Substitutions in a nanobody against glycerol dehydratase

The target is glycerol dehydratase from Vagococcus carniphilus, possibly a single domain of it: MRVMVDLFVKPVIMFSYTKEVNQEIIQPILNGLEEEGIPFLLEEKEIMNINAEAYVGAVASSLQVGICCDEEMIVIHHKNLKEDEPYMMLTRYQTRPKEQLKNFGANAARLVKGIPFKVIE

The starting nanobody, numbered sequentially along its chain, is the initial template: QVQLQESGGGLVQPGGSLRLSCAASGSTFRIRAMGWYRQAPGKQREPVAISNRGLPDYYAEPVKGRFTISRDNAQNKVYLQMNSLKPEDTAVYYCWLYLASDSSTSWGQGTQVTVSS

In silico complex, binder last:
Amino acid sequence: MRVMVDLFVKPVIMFSYTKEVNQEIIQPILNGLEEEGIPFLLEEKEIMNINAEAYVGAVASSLQVGICCDEEMIVIHHKNLKEDEPYMMLTRYQTRPKEQLKNFGANAARLVKGIPFKVIE
Amino acid sequence: QVQLQESGGGLVQPGGSLRLSCAASGSTFRIRAMGWYRQAPGKQREPVAISNRGLPDYYAEPVKGRFTISRDNAQNKVYLQMNSLKPEDTAVYYCWLYLASDSSTSWGQGTQVTVSS
């Protein structure tokens, strides 16, 4: 007897990352998401194009927002944007102040809520 | 790098209208968002309306239905049509933008809007 896989998916922001990412560095970003009260799903993937992967996550998410990062860059994307024009990106993010990273994560949640994003800097 | 030039502020009676304009010049590649913040005396600067390319516009609750943001992406300009103005709208209005290309922001110097009889 085969058991059908449950297709019911929780509404979450899809957050993909490469294996080289230092997870201690992304914790402030996750704290920003949690502070805004929007759930997310972390997934390690082999990623060739960060913009494309964030976009794929946005399309797959019922919240229409995807996040993707590698060692050098983090991207927030939205289903309704062009694949190569993400919502926000942050280069060299692993060297930035933790407060900037927290605000960046909060901005993904604020995109879901449709409220103004926090200024980075 | 990016310069913002605002215009259109002034003194108006309650119920009146004003149209604010802002032009961005300089290194304006990939402007993600443009919009308006305001700051009343003794209060913190707050967002008013933001045009976010490819996404719905944002309006603060006190201005919904009265203010309309519009954007000319070809000329890198943003406008705020303010109708049915109230004394509570009195503030310095700041043009603002966000560049996706380098994750930077810029502010204008502000334009005073005064709503008084």
């Amino acid at each position: 007897m085969r058991v059908m896989v449950d297709l019911f998916v929780k509404p979450v922001i899809m957050f993909s990352y490469t294996k080289e990412v230092n997870q201690e560095i992304i914790q402030p970003i996750l704290n920003g998401l949690e502070e805004e009260g929007i759930p997310f799903l972390l997934e390690e993937k082999e990623i060739m194009n960060i913009n494309a992967e964030a976009y794929v996550g946005a399309v797959a998410s019922s919240l229409q927002v995807g996040i993707c990062c590698d060692e050098e860059m983090i991207v927030i994307h939205h289903k309704n944007l062009k694949e190569d024009e993400p919502y926000m990106m942050l280069t060299r993010y692993q060297t930035r102040p933790k407060e900037q990273l927290k605000n960046f994560g909060a901005n993904a949640a604020r995109l879901v809520k449709g409220i103004p994003f926090k200024v980075i800097e | 790098q990016v310069q913002l030039q605002e215009s259109g502020g002034g003194l108006v009676q309650p119920g009146g209208s004003l149209r604010l304009s802002c032009a961005a010049s300089g290194s304006t590649f990939r402007i993600r968002a443009m919009g308006w913040y305001r700051q009343a005396p003794g209060k913190q600067r707050e967002p008013v309306a933001i045009s976010n390319r490819g996404l719905p516009d944002y309006y603060a609750e006190p201005v919904k239905g009265r203010f309309t943001i519009s954007r000319d992406n070809a000329q890198n300009k943003v406008y705020l049509q303010m109708n049915s103005l109230k004394p509570e709208d009195t503030a310095v209005y700041y043009c603002w933008l966000y560049l996706a290309s380098d994750s930077s922001t810029s502010w204008g110097q502000g334009t005073q809007v005064t709503v008084s009889s």

All structures and binding outcomes here are predictions drawn from modeled interfaces, not measurements.

What does G54S+Y58I+T105H do? Predicted binding is about the same, so the template stays. In CDR2, S54 only grazes the target's N80 and L81, as glycine does, while I58 keeps the tyrosine's packing on target I115 and P116 and adds G114. In CDR3, H105 takes over the threonine's contact with target V119. The nanobody's I50 settles against target P116, but its Y98 leaves target F117, so gains and losses may cancel.

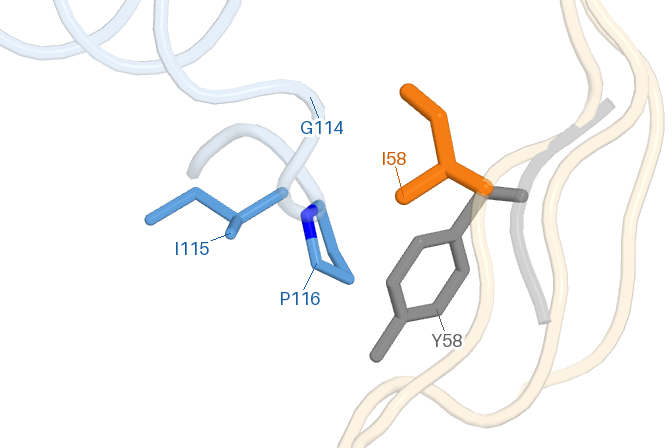
Y58I beside target G114, I115 and P116, with the old side chain in gray, the new one in orange and target residues in blue. Each close-up shows one of several predicted models, with close polar atoms joined by dashes; the discussion ignores those that don't recur across predictions.

What happens with L55F in CDR2? This candidate is predicted to bind far more weakly. The template's leucine nestles against the target's H78, L81 and Y87, whereas the candidate has no reliable bound pose. Phenylalanine is also hydrophobic, but its broad, rigid ring may not suit the space.

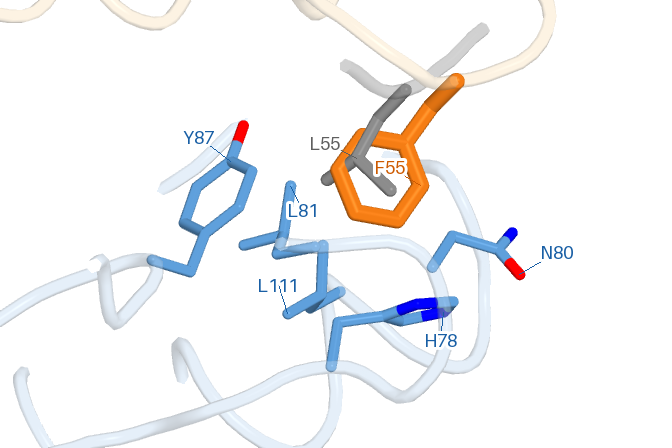
L55F with target H78, N80, L81, Y87 and L111.

And R32M+L55F+S103N? The combination is predicted to weaken binding, and its placement is uncertain. In the template, R32 of CDR1 hydrogen-bonds to the target backbone at E85, P86 and Y87, which a methionine side chain cannot do. S103 of CDR3 bonds to the backbone of target M89 and packs against L90. The loss is smaller than for L55F alone, which the contacts do not explain.

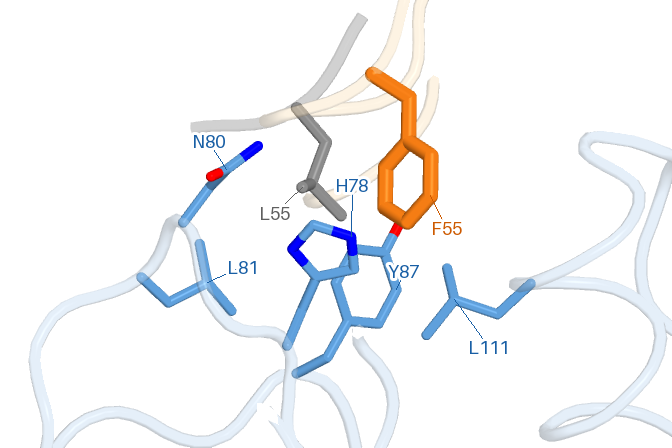
L55F among target residues H78, N80, L81, Y87 and L111.

How does R32F fare alone? It is predicted to bind more weakly, with no dependable pose. A phenyl ring could in principle replace the arginine's packing on target Y87, but it has no hydrogen-bond donors to offer the backbone from E85 to Y87. That suggests the arginine's polar tip matters.

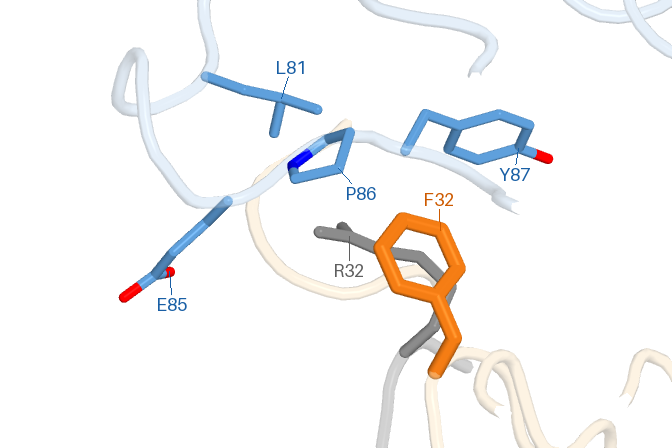
R32F next to target L81, E85, P86 and Y87.

What about L55I? Weaker binding is predicted, and the model cannot place the candidate with confidence. Isoleucine matches leucine in size but branches closer to the backbone. Taken with L55F, this suggests that the site formed by target H78, L81 and Y87 is sensitive to shape as well as hydrophobicity.

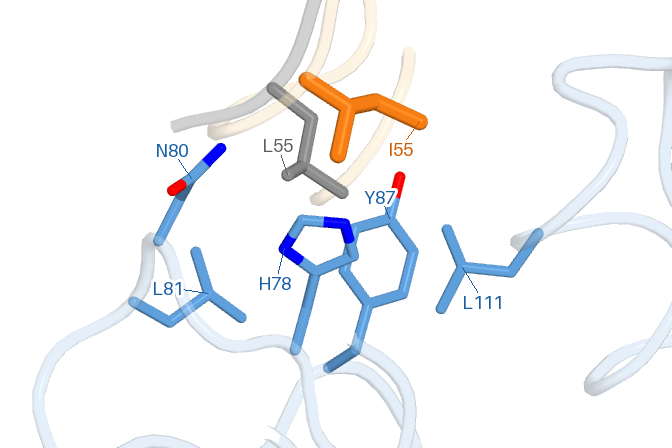
L55I and the target's H78, N80, L81, Y87 and L111.

What comes of Y58R+Y98F+T105I? The set is predicted to weaken binding greatly, leaving the pose unresolved. It puts a charge where the nanobody's Y58 meets the nonpolar target residues I115 and P116. It also removes the hydroxyls of Y98, which rests on target M88 and F117, and T105, which rests on V119. The charge is a plausible culprit, though the effects cannot be separated.

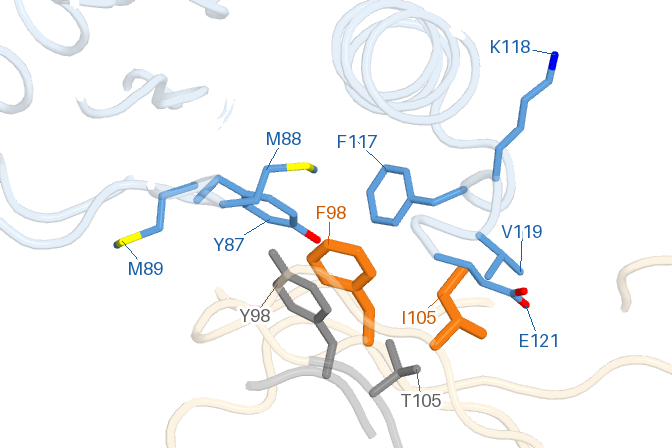
Y98F and T105I with target Y87, M88, M89, F117, K118, V119 and E121.

How does R30K+Y98G+S103R compare? It is predicted to bind much more weakly, and no trustworthy complex emerges. R30K keeps the charge at a CDR1 position that only brushes target D84. The others are more drastic: glycine deletes the ring lying on target M88 and F117, and arginine replaces a small serine beside target M89 and L90. Either could disturb the fit of CDR3.

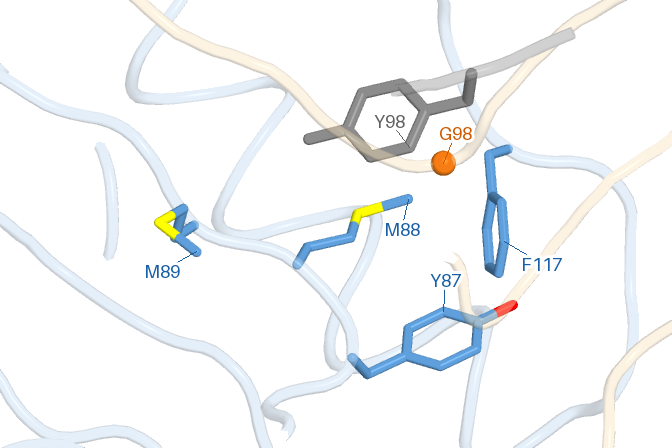
Y98G near target Y87, M88, M89 and F117.

What is the effect of R32E+I50P+S103Y? Much weaker binding is predicted, without a convincing pose. Glutamate reverses the charge of the nanobody residue that bonds to the target backbone around P86. Proline constrains the CDR2 backbone at a position lightly touching target P116, and tyrosine adds bulk beside target M89 and L90. Any of these might contribute.

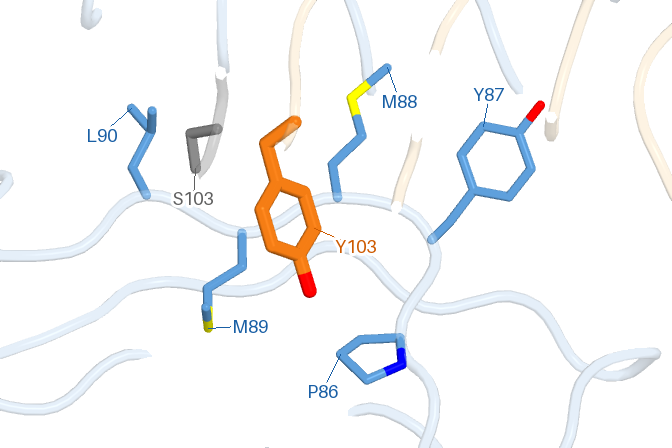
S103Y alongside target P86, Y87, M88, M89 and L90.

Does T105S make a difference? Predicted binding is essentially unchanged, and the template is kept. Lacking threonine's methyl group, serine only skims target V119. Elsewhere the nanobody's N52 gains a hydrogen bond to target Y87, while its Y58 loses contact with target I115. The methyl's packing appears to be dispensable here.

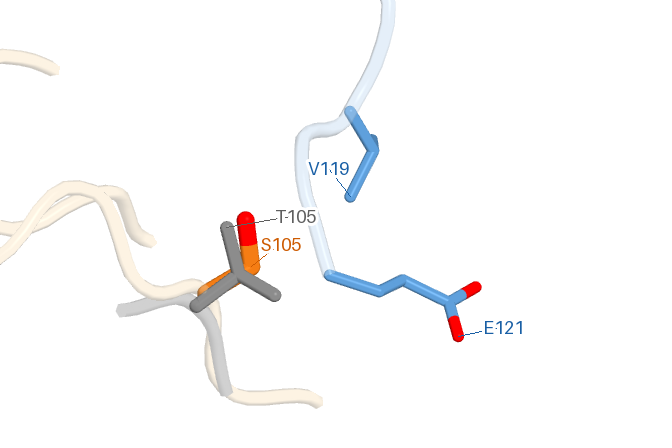
T105S with target V119 and E121.

Where does R53G+Y98D+S103R lead? This candidate is predicted to bind far more weakly, and its position on the target is unclear. The template's R53, in CDR2, makes only glancing contact with target L81 and E85. The CDR3 substitutions bring charges to the hydrophobic target residues M88, F117 and L90, where shedding water would probably be costly.

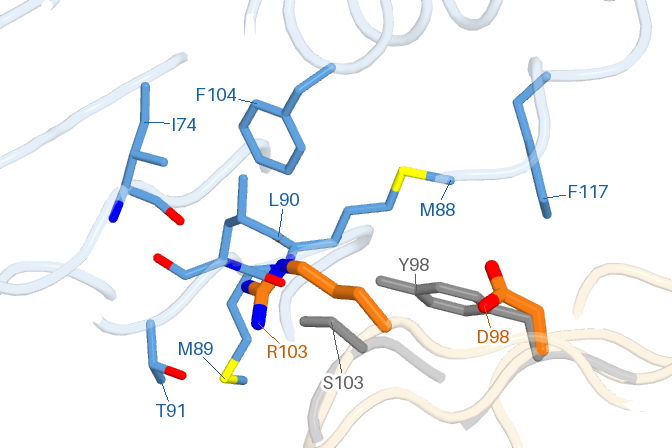
S103R and Y98D, laid onto the template's pose, with target I74, M88, M89, L90, T91, F104 and F117.

And N52S+Y98D+S103N? These substitutions are predicted to weaken binding sharply, again with no reliable pose. Serine shortens the CDR2 side chain that packs on target Y87, and asparagine enlarges the one next to target L90. The shared Y98D hints that a carboxylate is a poor replacement for a ring against target M88 and F117, although it is never tested alone.

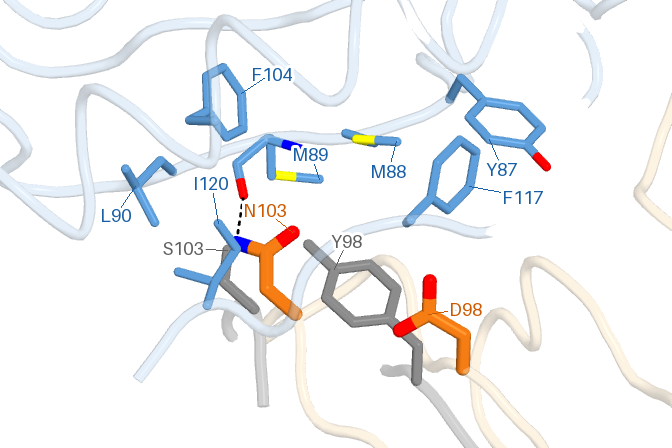
S103N and Y98D with target Y87, M88, M89, L90, F104, F117 and I120.

What does Y58H do? The candidate is predicted to bind much more weakly and cannot be placed confidently. Histidine keeps a ring where tyrosine packs on target I115 and P116, but a smaller, more polar one. Since isoleucine is tolerated here in combination, nonpolar surface may count for more than aromaticity.

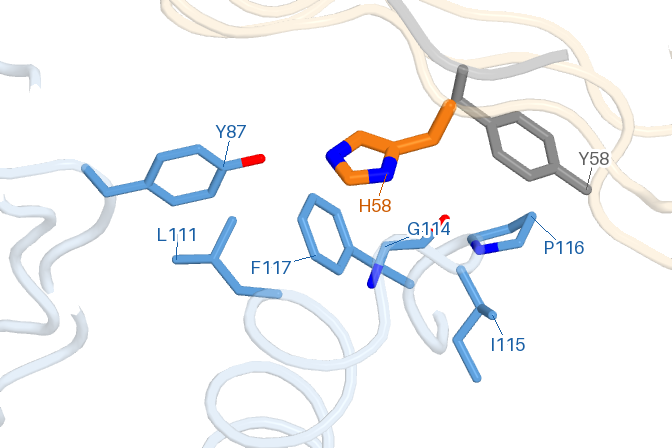
Y58H beside target Y87, L111, G114, I115, P116 and F117.

How about Y58R+Y98R+S104K? Far weaker binding is predicted, and the bound arrangement is uncertain. The nanobody's S104 has no lasting target contact, but its tyrosines cover target I115, P116, M88 and F117. Long, charged arginines seem ill suited to that oily surface, though the lysine may also play a part.

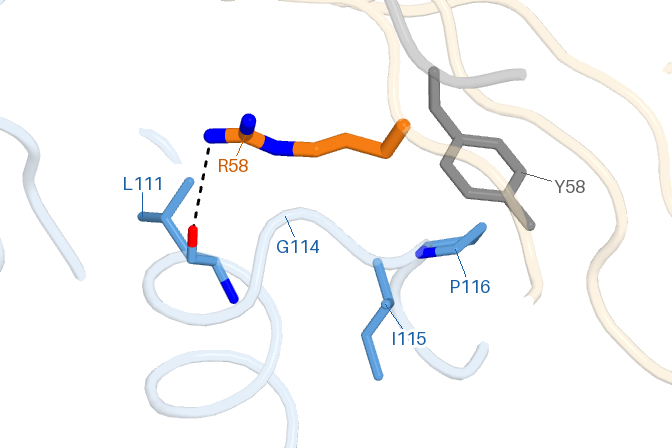
Y58R facing target L111, G114, I115 and P116.

What follows from A100V in CDR3? It is predicted to bind far more tightly and becomes the template. Alanine just grazes target M89, whereas valine packs against target P86 and M88, its extra methyl groups apparently filling unused space. The nanobody's I50 also gains packing on target P116, while its R32 and Y58 lose packing on target Y87 and I115, respectively.

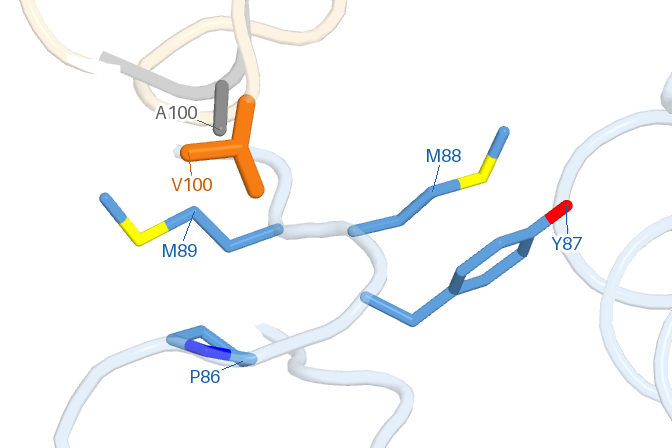
A100V with target P86, Y87, M88 and M89.

What does Y98F do on this template? It is predicted to weaken binding and is not kept. The ring still lies on target M88 and F117, now without its hydroxyl. The nanobody's R32 and N52 even gain hydrogen bonds to target Y87, and R32 packs on it again. The contacts do not account for the decline.

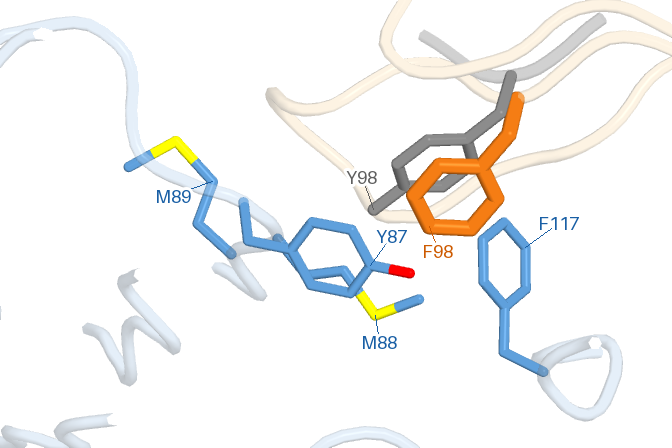
Y98F among target Y87, M88, M89 and F117.

How does W96I in CDR3 turn out? Tighter binding is predicted, making this the new template. Tryptophan packs on target F117, while the smaller isoleucine only brushes F117 and V119. In CDR1, A33 now packs on target F117, R30 bonds to the backbone of target D84, and R32 trades its contacts with target L81 and E85 for packing on Y87. The benefit may come from this resettling more than from isoleucine's own contacts.

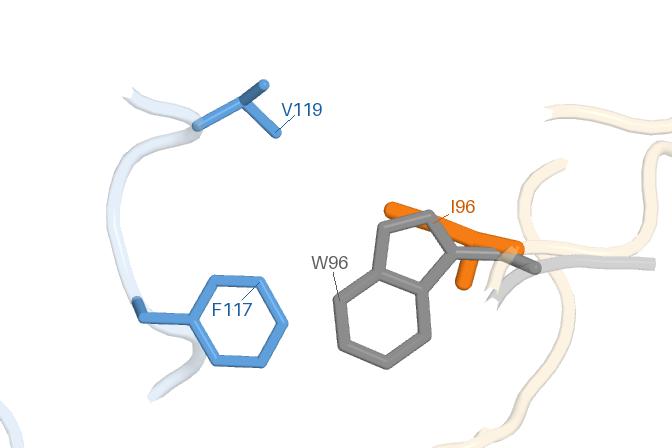
W96I next to target F117 and V119.

What about N52F+Y98F+T105F? The candidate is predicted to bind more tightly, and all three substitutions carry forward. Where N52 hardly reaches target Y87, F52 packs on target G114, I115 and F117. F98 stays on target M88 and F117, and F105 adds F117 to the threonine's contact with V119. Gathering rings around the target's F117 plausibly buries more hydrophobic surface, but no single substitution can take the credit, and Y98F alone is unfavorable on the previous template.

The nanobody's R32 and R53 also gain backbone hydrogen bonds to target Y87, and R53 packs on target L81. Its R30, A33 and L55 lose their respective contacts with target D84, F117 and L81.

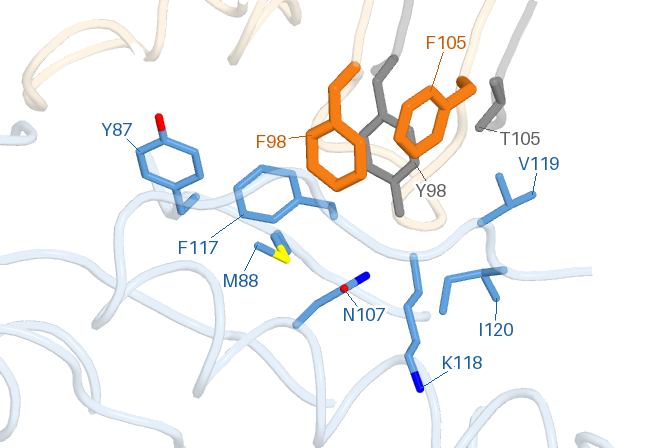
Y98F and T105F with target Y87, M88, N107, F117, K118, V119 and I120.

What is the result of I96W+D102G+S103A in CDR3? The set is predicted to strengthen binding and becomes the template. The nanobody's I96 no longer has a steady target contact, and the restored tryptophan only lightly touches target F117. G102 gives up the aspartate's salt bridge to the target's R96 but keeps the backbone-to-backbone hydrogen bond with target M89. A103 loses the serine's backbone bond to M89, retains packing on target F104 and adds M88. The nanobody's F105 reaches target K118, while its Y58 leaves target I115. Smaller side chains may let the loop sit more snugly, though the individual effects are unknown.

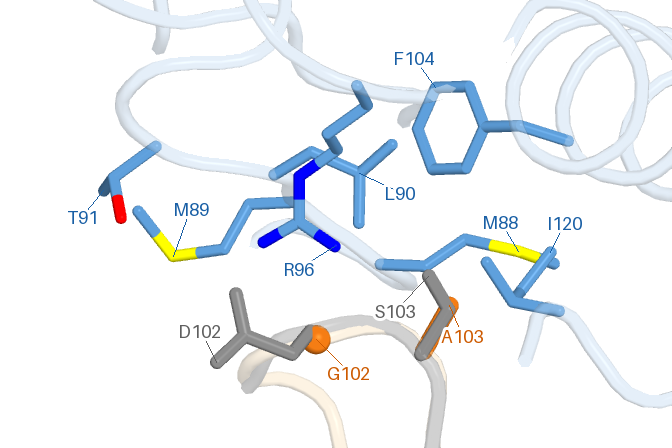
S103A and D102G with target M88, M89, L90, T91, R96, F104 and I120.

This is the best design overall. It carries N52F+Y98F+A100V+D102G+S103A+T105F, has a confidently modeled interface and is predicted to bind far more tightly than the starting nanobody: QVQLQESGGGLVQPGGSLRLSCAASGSTFRIRAMGWYRQAPGKQREPVAISFRGLPDYYAEPVKGRFTISRDNAQNKVYLQMNSLKPEDTAVYYCWLFLVSGASFSWGQGTQVTVSS

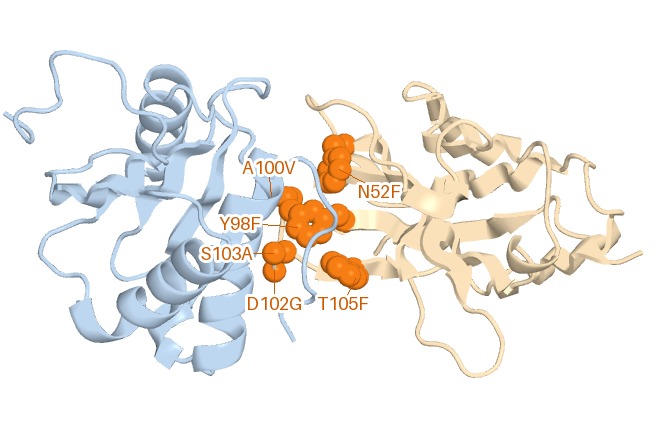
The final complex, with the target in pale blue, the nanobody in pale orange and side chains that differ from the start as orange spheres.

The predictions favor a binder that covers the target's M88 and its G114 to V119 loop with nonpolar side chains while hydrogen-bonding to the backbone around Y87 and M89. Valine at nanobody position 100, packed along target P86 to M89, is the clearest single gain. Phenylalanines at nanobody positions 52, 98 and 105 work as a group around target F117, while the nanobody's I50, Y58 and framework P47 cover target P116.

The predictions also favor keeping the nanobody's R32 for its bonding to the target backbone, and its L55 beside target H78. In the best design, the nanobody's R53 adds a salt bridge to target E85 and its G54 a backbone bond to target N80. Small residues suit nanobody positions 102 and 103, while the preference at 96 may depend on its neighbors.

The nanobody substitutions to avoid, by these predictions, are phenylalanine or isoleucine at 55, phenylalanine at 32 and histidine at 58. Charges at 58 or 98, glycine at 98 and residues larger than serine at 103 also look unfavorable, though that evidence comes only from combinations.